# A minibinder on the helical face of an NTF2 family protein

The surface this binder covers is a largely helical patch, with adjoining loops and a strand, on a nuclear transport factor 2 family protein from Actinomycetota. The 71-residue minibinder starts with its first helix lying across the patch and its second strand at the edge.

Target sequence: MGSTSPTTGIARPEIEEFWETWLQINRDVEKTGDWRPMAEWYAEDATYGWMYSPDEHFMAVGRDQIRDWAIGIEMDGFDGWHYDYVCTVIDETKAMVIGFWKQRSGITDDETGKEYEILGLGGSWFGLKRVAEGADAGQIKIDWQRDWFDMPSTAATFMKILKDGKASEKLLERMSVTGHGVPGHYHLKDLPSTVWPPPVERGDHTTQEAPR

Starting binder sequence: GVEADPDVSPKAIQVAKHAGRLFAFVFVNPHVKEAKATFDINVDGKKYRVDVHAYVENGKRKFKLKVKKLN

The two are predicted to dock like this:
């Protein structure tokens, strides 16, 4: 029979089709430098977060915060940057996708003639759901996303861009987006939803758990 | 805190702060509570020397900078 997971209501071919479309949209928005159109691929109550540091985490709760914060303010200033997916893992029994990516800056290093690149791998972990009710009922959307970064490699690359005088005004402005007064940036104790571990079981992931 | 000579431009201070924050992020952690370095930055065709002192205070990463224009 065709269905592989009655608990999710999503078959493997549906996950594969969703993922292929997602990757294409990501490539399209990278050309414009505006990721906000991707917000439509998230459920209205989705959560999206990552760790910046042991004391500063990012979290967006709901599609509007995802649009305006996670793929809005947080991505403003990365014009020309690319996320090249190098490996994908699908867990069809839980309707999850893990995409591993590398980042290229679109900024040319005068010493090498090549763009600055973050050499470590980052990734995004997605939980998908079929929306049960409302305007999106029946559609497959991202229920939650958690990203990780190779932060030492990321910081080293940004440090070199800064030292070489290659950071644009927009990138410098984006690098000022930090601290607990910025939308979606929280102290660990104030997180509205836990970043790690990801909510791999479908439950209420909009509620903060005690810090570890 | 930033200590900058009078001829250091506001943009050079901005770049130095970003570099200092990244330095603190990379080199200061629960096991390494203090780090120092000196490096040069290029801003608008001018070179500046940055001395950074990164440390942990009240469980948070912090840094102090001294910035000097080199010519």
């Amino acid at each position: 029979m065709g269905s592989t997971s009655p608990t999710t209501g999503i078959a493997r071919p549906e996950i594969e089709e969703f993922w292929e479309t997602w990757l294409q949209i990501n490539r399209d928005v990278e050309k414009t430098g505006d990721w906000r159109p991707m917000a439509e691929w998230y459920a209205e109550d989705a959560t999206y977060g990552w760790m910046y540091s042991p004391d500063e985490h990012f979290m967006a709760v709901g599609r509007d915060q995802i649009r305006d914060w996670a793929i809005g303010i947080e991505m403003d200033g990365f014009d020309g940057w690319h996320y090249d997916y190098v490996c994908t893992v699908i867990d069809e029994t839980k309707a999850m996708v893990i995409g591993f990516w590398k980042q290229r800056s679109g900024i040319t290093d005068d010493e090498t003639g090549k763009e600055y690149e973050i050499l470590g791998l980052g990734g995004s972990w997605f939980g998908l759901k079929r929306v049960a009710e409302g305007a999106d009922a029946g559609q497959i959307k991202i229920d939650w996303q958690r990203d990780w970064f190779d932060m030492p490699s990321t910081a080293a690359t940004f440090m070199k861009i800064l030292k070489d005088g290659k950071a644009s005004e927009k990138l410098l402005e984006r690098m000022s987006v930090t601290g607990h007064g910025v939308p979606g940036h929280y102290h660990l104790k104030d997180l509205p939803s836990t970043v790690w571990p990801p909510p791999v079981e479908r439950g209420d992931h909009t509620t903060q758990e005690a810090p570890r | 805190g930033v200590e900058a000579d009078p001829d250091v431009s506001p943009k050079a201070i901005q770049v130095a702060k970003h570099a200092g924050r990244l330095f603190a992020f990379v080199f200061v952690n629960p096991h390494v509570k203090e780090a120092k370095a000196t490096f040069d930055i290029n801003v608008d065709g001018k070179k500046y020397r940055v001395d950074v002192h990164a440390y942990v205070e009240n469980g948070k990463r912090k840094f102090k900078l001294k910035v000097k224009k080199l010519n």

All structures here are computed, not measured, as is every verdict on whether binding rises, falls or holds. Each design adds mutations to the parent sequence, the best binder up to that point, and is compared with it.

## Helix 1 and its target partners

K11Y reduces predicted binding sharply. The binder's Lys11 packs against the target's Glu169 and forms a salt bridge with it, which a neutral tyrosine cannot do. Losing that pairing may matter, but the mutant has no reliable pose to inspect.

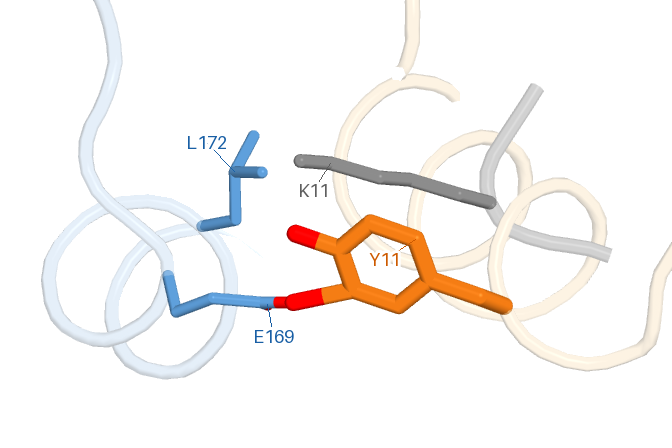
K11Y near the target's Glu169 and Leu172, with the old side chain gray, the new one orange and target residues blue. Each close-up shows one of several predicted models, with close polar atoms joined by dashes; the text goes by what most predictions agree on, which may be fewer bonds.

Predicted affinity is lower with R21Y. In the starting binder, Arg21 donates a hydrogen bond to the backbone of the target's Met175. That bond may help seat the helix in this sequence, though the tyrosine version cannot be placed with confidence.

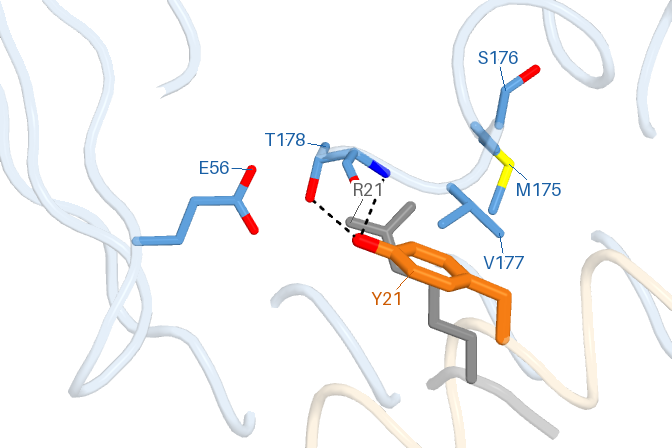
R21Y with the target's Glu56, Met175, Ser176 and Thr178.

A19M+I41Y improves predicted binding and becomes the parent sequence. Ala19 touches only the target's Met159, whereas the long, flexible Met19 also reaches Leu162 and Lys163. Tyr41 rests on Lys163, as isoleucine did. Elsewhere, the binder's Phe25 picks up the target's Tyr52, and Arg21 gives up its backbone hydrogen bond. Fuller hydrophobic packing is a plausible cause, but the two mutations cannot be credited separately.

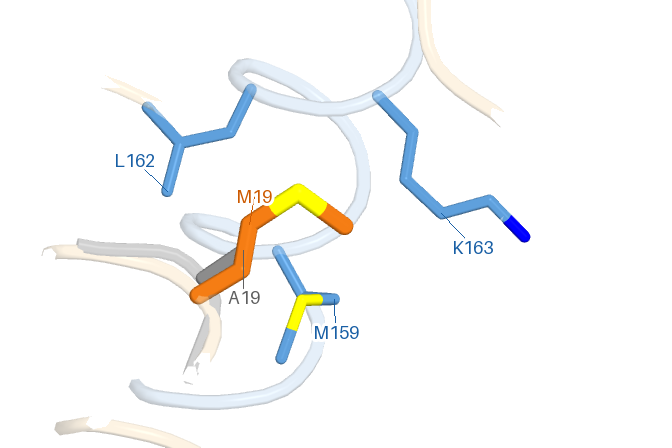
A19M beside the target's Met159, Leu162 and Lys163.

## Strand 2 and the middle of helix 1

With Q14N+D40S+Y41M+N42S, predicted binding is reduced. The shorter Asn14 hardly reaches the target's Leu172, Ser40 stays peripheral, and Met41 still lies on Lys163. Ser42 keeps the backbone pairing with Lys163 and extends it to Gly165, but lacks asparagine's side-chain hydrogen bond. The binder's Lys11 loses its salt bridge and Val15 loses Leu172, so a loosened helix may outweigh the added strand pairing.

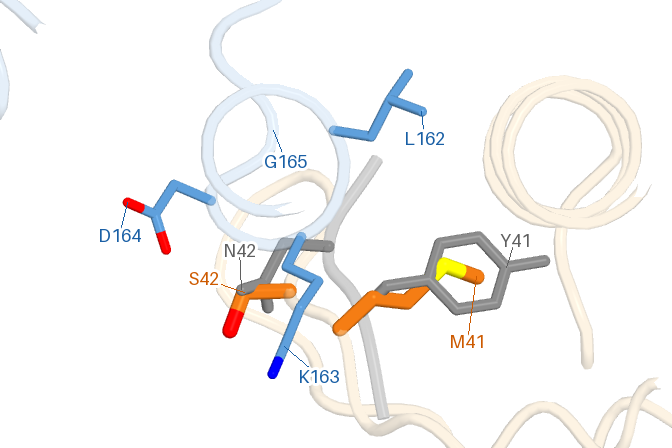
N42S and Y41M along the target's Leu162, Lys163, Asp164 and Gly165.

Q14R+V15T+M19I+F25N also has lower predicted affinity. Arg14 trades packing on the target's Leu172 for a salt bridge with Glu169. Thr15 only grazes Leu162 and Leu172, Ile19 falls short of Lys163, and Asn25 abandons the contacts of Phe25 with Tyr52, Ser53 and Met151. One new charge pair apparently cannot repay so much lost packing.

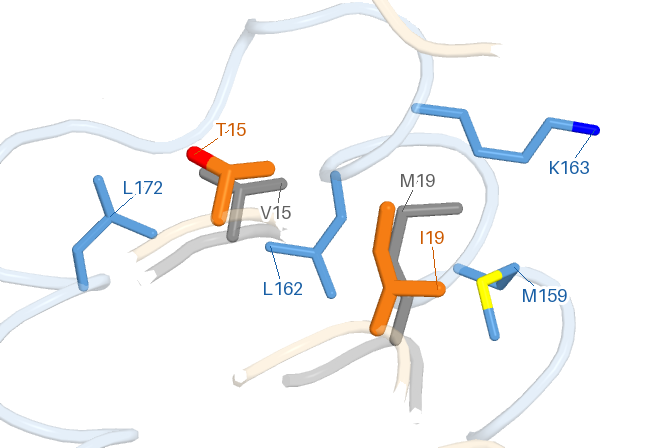
M19I and V15T facing the target's Met159, Leu162, Lys163 and Leu172.

A large drop in predicted binding follows K11R+Y41H. Arg11 preserves the salt bridge to the target's Glu169, and His41 still packs on Lys163, though the binder's Phe25 slips off Tyr52. These small contact changes do not explain so large a loss.

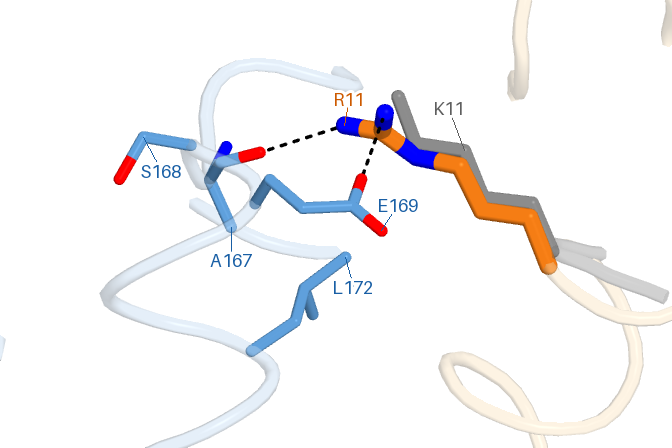
K11R near the target's Ala167, Ser168, Glu169 and Leu172.

Predicted affinity is far lower for V15I+M19F+R21F+D40A. In the parent, Val15 and Met19 share the target's Leu162, Arg21 lies on Thr178, and Asp40 brushes Lys163. Bulkier side chains at both 15 and 19 could crowd the interface, but without a dependable pose that remains a guess.

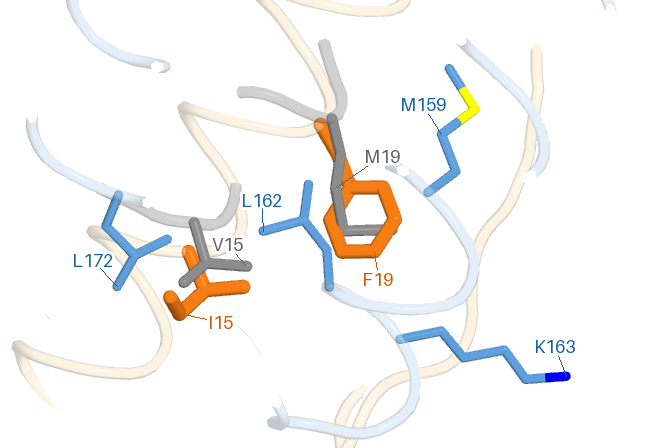
M19F and V15I with the target's Met159, Leu162, Lys163 and Leu172.

Q14W+D40Q leaves predicted binding essentially unchanged, and the parent sequence stays. Trp14 keeps glutamine's contact with the target's Leu172 and adds Glu173, while Gln40 is as marginal as Asp40. The binder's Arg21 leaves Thr178. Position 14 seems to have room for a large ring, with no net benefit in this pairing.

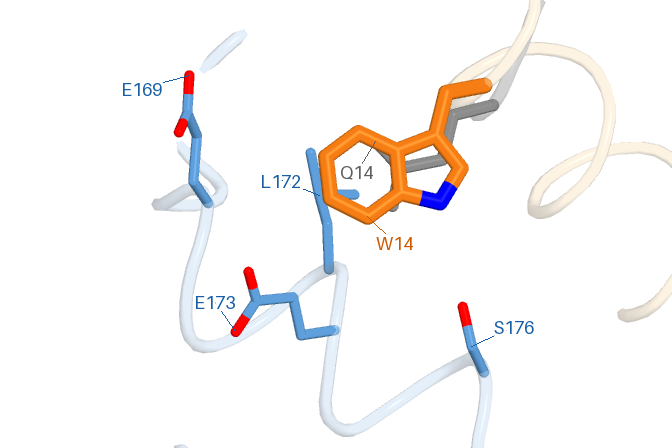
Q14W beside the target's Glu169, Leu172, Glu173 and Ser176.

For Q14R+M19Q+F39L+K60E, predicted binding is greatly reduced. In the parent, Gln14 packs on the target's Leu172, Phe39 skims Met159, and the binder's Lys60 makes no lasting contact. Putting a polar amide in place of Met19, against Met159 and Leu162, is a reasonable suspect, but no trustworthy pose emerges and the blame cannot be divided.

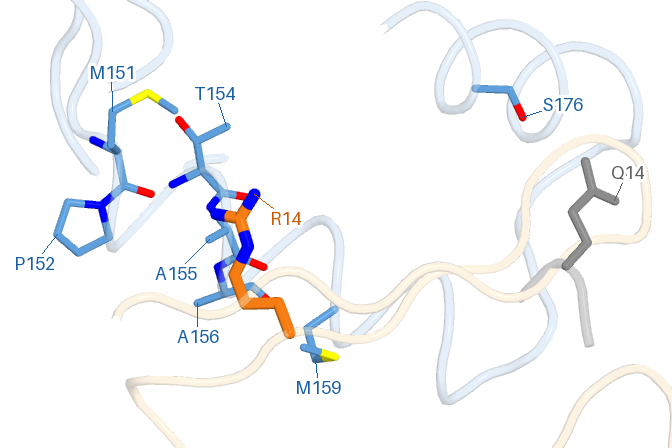
Q14R, with the variant laid onto the parent's pose and target residues including Met151, Ala155, Met159 and Ser176 drawn.

## Positions 18 to 21 and the Lys163 edge

R21Y, made now in the parent carrying Met19 and Tyr41, improves predicted binding and is carried forward. Arg21 packs on the target's Thr178, while Tyr21 has no steady partner. The contacts shift further along the helix: the binder's Phe25 releases Tyr52, Ser53 and Met151, and Phe27 settles on Ala155, Ala156 and Met159. This parent has already lost the arginine's hydrogen bond, which may be why the same mutation fares differently than in the starting binder.

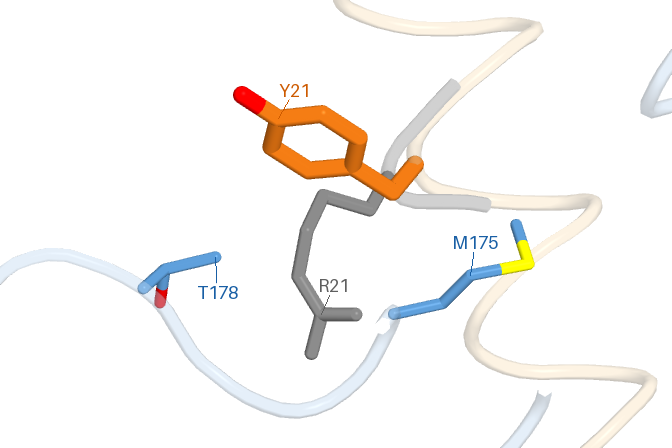
R21Y near the target's Met175 and Thr178.

H18D+M19R brings much lower predicted affinity. In the parent, His18 packs on the target's Leu162, Met175 and Ser176 and hydrogen-bonds to the Leu172 backbone, while Met19 covers Met159, Leu162 and Lys163. Burying charges on this mostly nonpolar surface is probably costly, although the mutant's placement is too uncertain to show it.

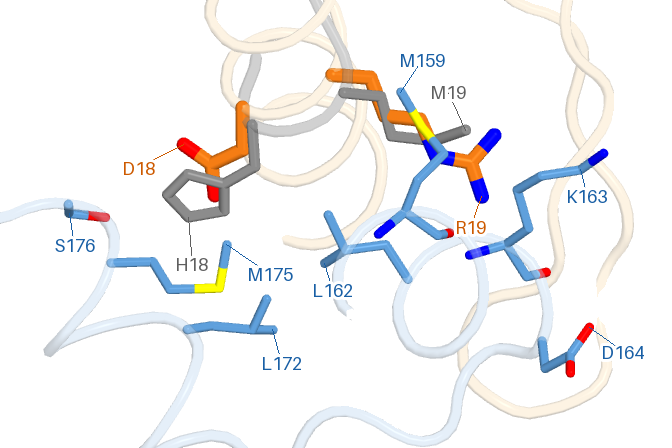
H18D and M19R, with the variant laid onto the parent's pose, among the target's Met159, Leu162, Lys163, Leu172 and Met175.

Y41F reduces predicted binding. Phe41 packs on the target's Lys163 just as Tyr41 does, and the binder's Gln14 even gains a hydrogen bond to the Leu172 backbone. Only a hydroxyl is removed, so that group appears useful, but the contacts do not reveal why.

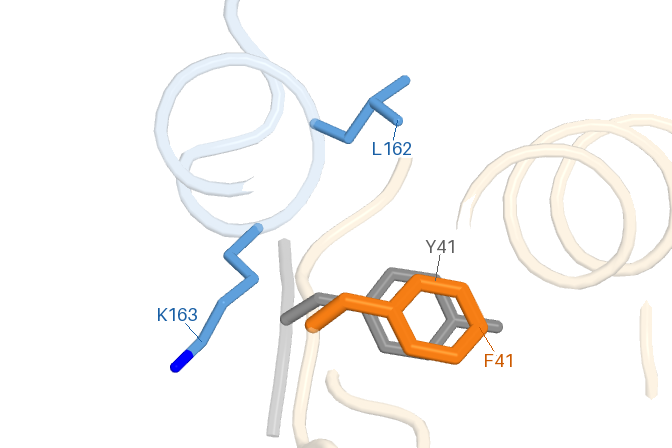
Y41F beside the target's Leu162 and Lys163.

## The C-terminal half of helix 1

Predicted affinity is higher with V26Y, which joins the parent sequence. Val26 touches only the target's Ala155. Tyr26 keeps that contact, extends to Met151 and hydrogen-bonds to the Tyr52 backbone. Tyrosine seems to suit a spot where a ring can cover nonpolar surface and a hydroxyl can reach a polar partner.

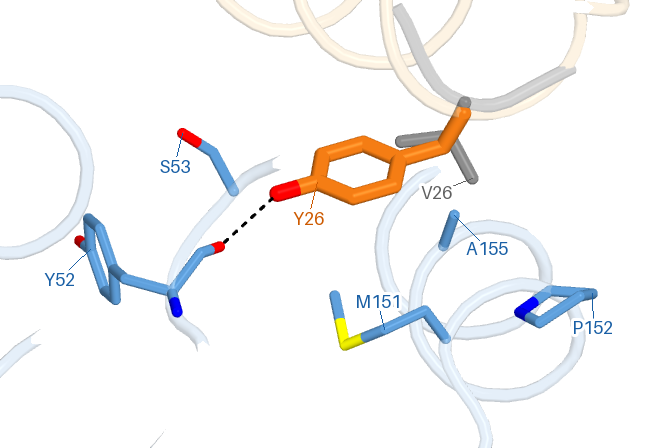
V26Y among the target's Tyr52, Ser53, Met151, Pro152 and Ala155.

H18I+F27L+N29P+K47R improves predicted binding and becomes the new parent. Ile18 gives up histidine's hydrogen bond and its contact with the target's Ser176, and packs on Leu162, Leu172 and Met175, a natural setting for an aliphatic side chain. Leu27 sits on Pro152 and Ala155, where Phe27 covered Ala155, Ala156 and Met159. Pro29 and Arg47, like the residues they replace, have no persistent target contact.

Nearby, the binder's Gln14 moves from Leu172 to a hydrogen bond with Ser176, Tyr21 now packs on Thr178 and hydrogen-bonds to the target's Glu56, and Asn42 loses its side-chain bond to Lys163. The helix may be better seated overall, but no one mutation can claim the gain.

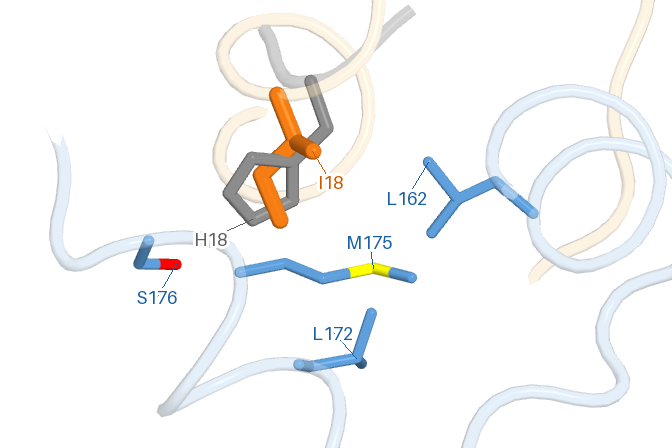
H18I facing the target's Leu162, Leu172, Met175 and Ser176.

With Y26K, predicted affinity is lower. In this parent, Tyr26 packs on the target's Tyr52, Met151 and Ala155 and hydrogen-bonds to Glu56. Lys26 keeps Ala155 and bonds to the Tyr52 backbone, but loses the other contacts. A hydrogen bond without the ring's broad packing appears insufficient.

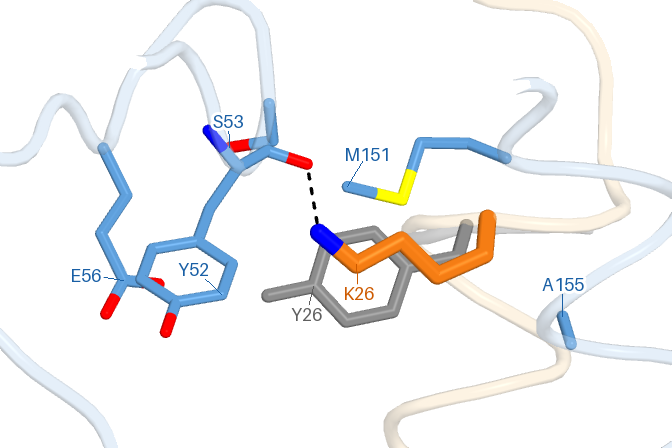
Y26K with the target's Tyr52, Glu56, Met151 and Ala155.

Y26S+L27N likewise reduces predicted binding. Ser26 retains only a faint touch on the target's Ala155, and Asn27 leaves Pro152 and Ala155, merely brushing Met159. These smaller polar side chains probably leave this end of the patch uncovered.

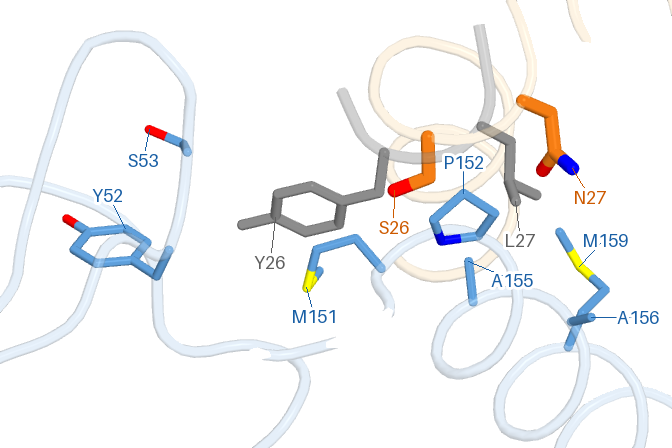
Y26S and L27N near the target's Tyr52, Met151, Pro152, Ala155 and Met159.

Predicted binding is reduced by L22A. Leu22 packs against the target's Ala155, Phe158 and Met159, whereas alanine scarcely reaches Met159. The binder's Asn42 regains its side-chain hydrogen bond to the Lys163 backbone, but that seems not to make up for the gap in the hydrophobic center.

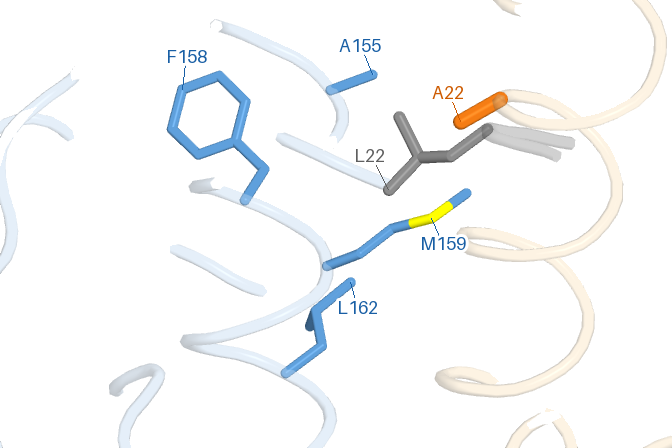
L22A facing the target's Ala155, Phe158, Met159 and Leu162.

## The whole interface

The best design carries H18I+A19M+R21Y+V26Y+F27L+N29P+I41Y+K47R. Its predicted binding is greatly improved over the starting binder, and its interface is modelled with confidence.

Final binder sequence: GVEADPDVSPKAIQVAKIMGYLFAFYLVPPHVKEAKATFDYNVDGKRYRVDVHAYVENGKRKFKLKVKKLN

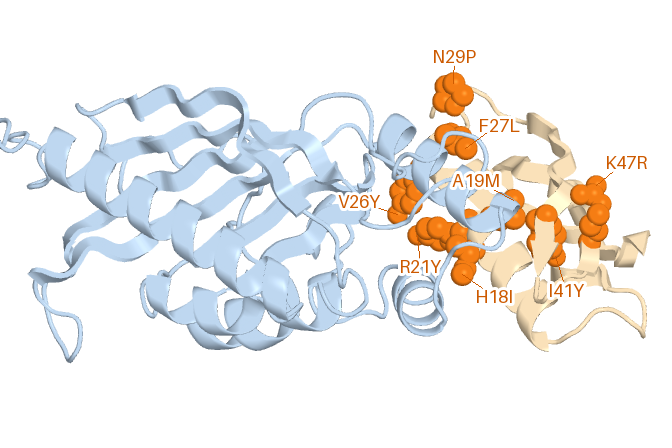
The final complex, with the target pale blue, the binder pale orange and side chains that differ from the start as orange spheres.

## What this target wants from a binder

The predictions favor a continuous nonpolar face on the binder's first helix. Val15 and Ile18 cover the target's Leu162 and Leu172, with Ile18 also reaching Met175. Met19 spans Met159, Leu162 and Lys163, Leu22 fills the space by Ala155 and Phe158, and Leu27 meets Pro152. Of these, only Leu22 is tested alone.

At the rim, the predictions favor tyrosines. The binder's Tyr26 has the clearest support, packing on the target's Tyr52, Met151 and Ala155 while bonding to Glu56. Tyr21 ends up against Glu56 and Thr178, but its value depends on the surrounding sequence. On strand 2, Tyr41 is preferred to phenylalanine over the target's Lys163, beside the backbone pairing made by Asn42. The binder's Lys11 is worth keeping, although it finishes on Leu172 without its salt bridge, while positions 14 and 40 look more tolerant.

The predictions argue against shrinking the binder's Leu22 or Tyr26, and against trading packing for an isolated salt bridge or hydrogen bond. They also caution, from combined mutations only, against charges at 18 and 19, polar replacements at 15, 19 and 27, and enlarging 15 and 19 together.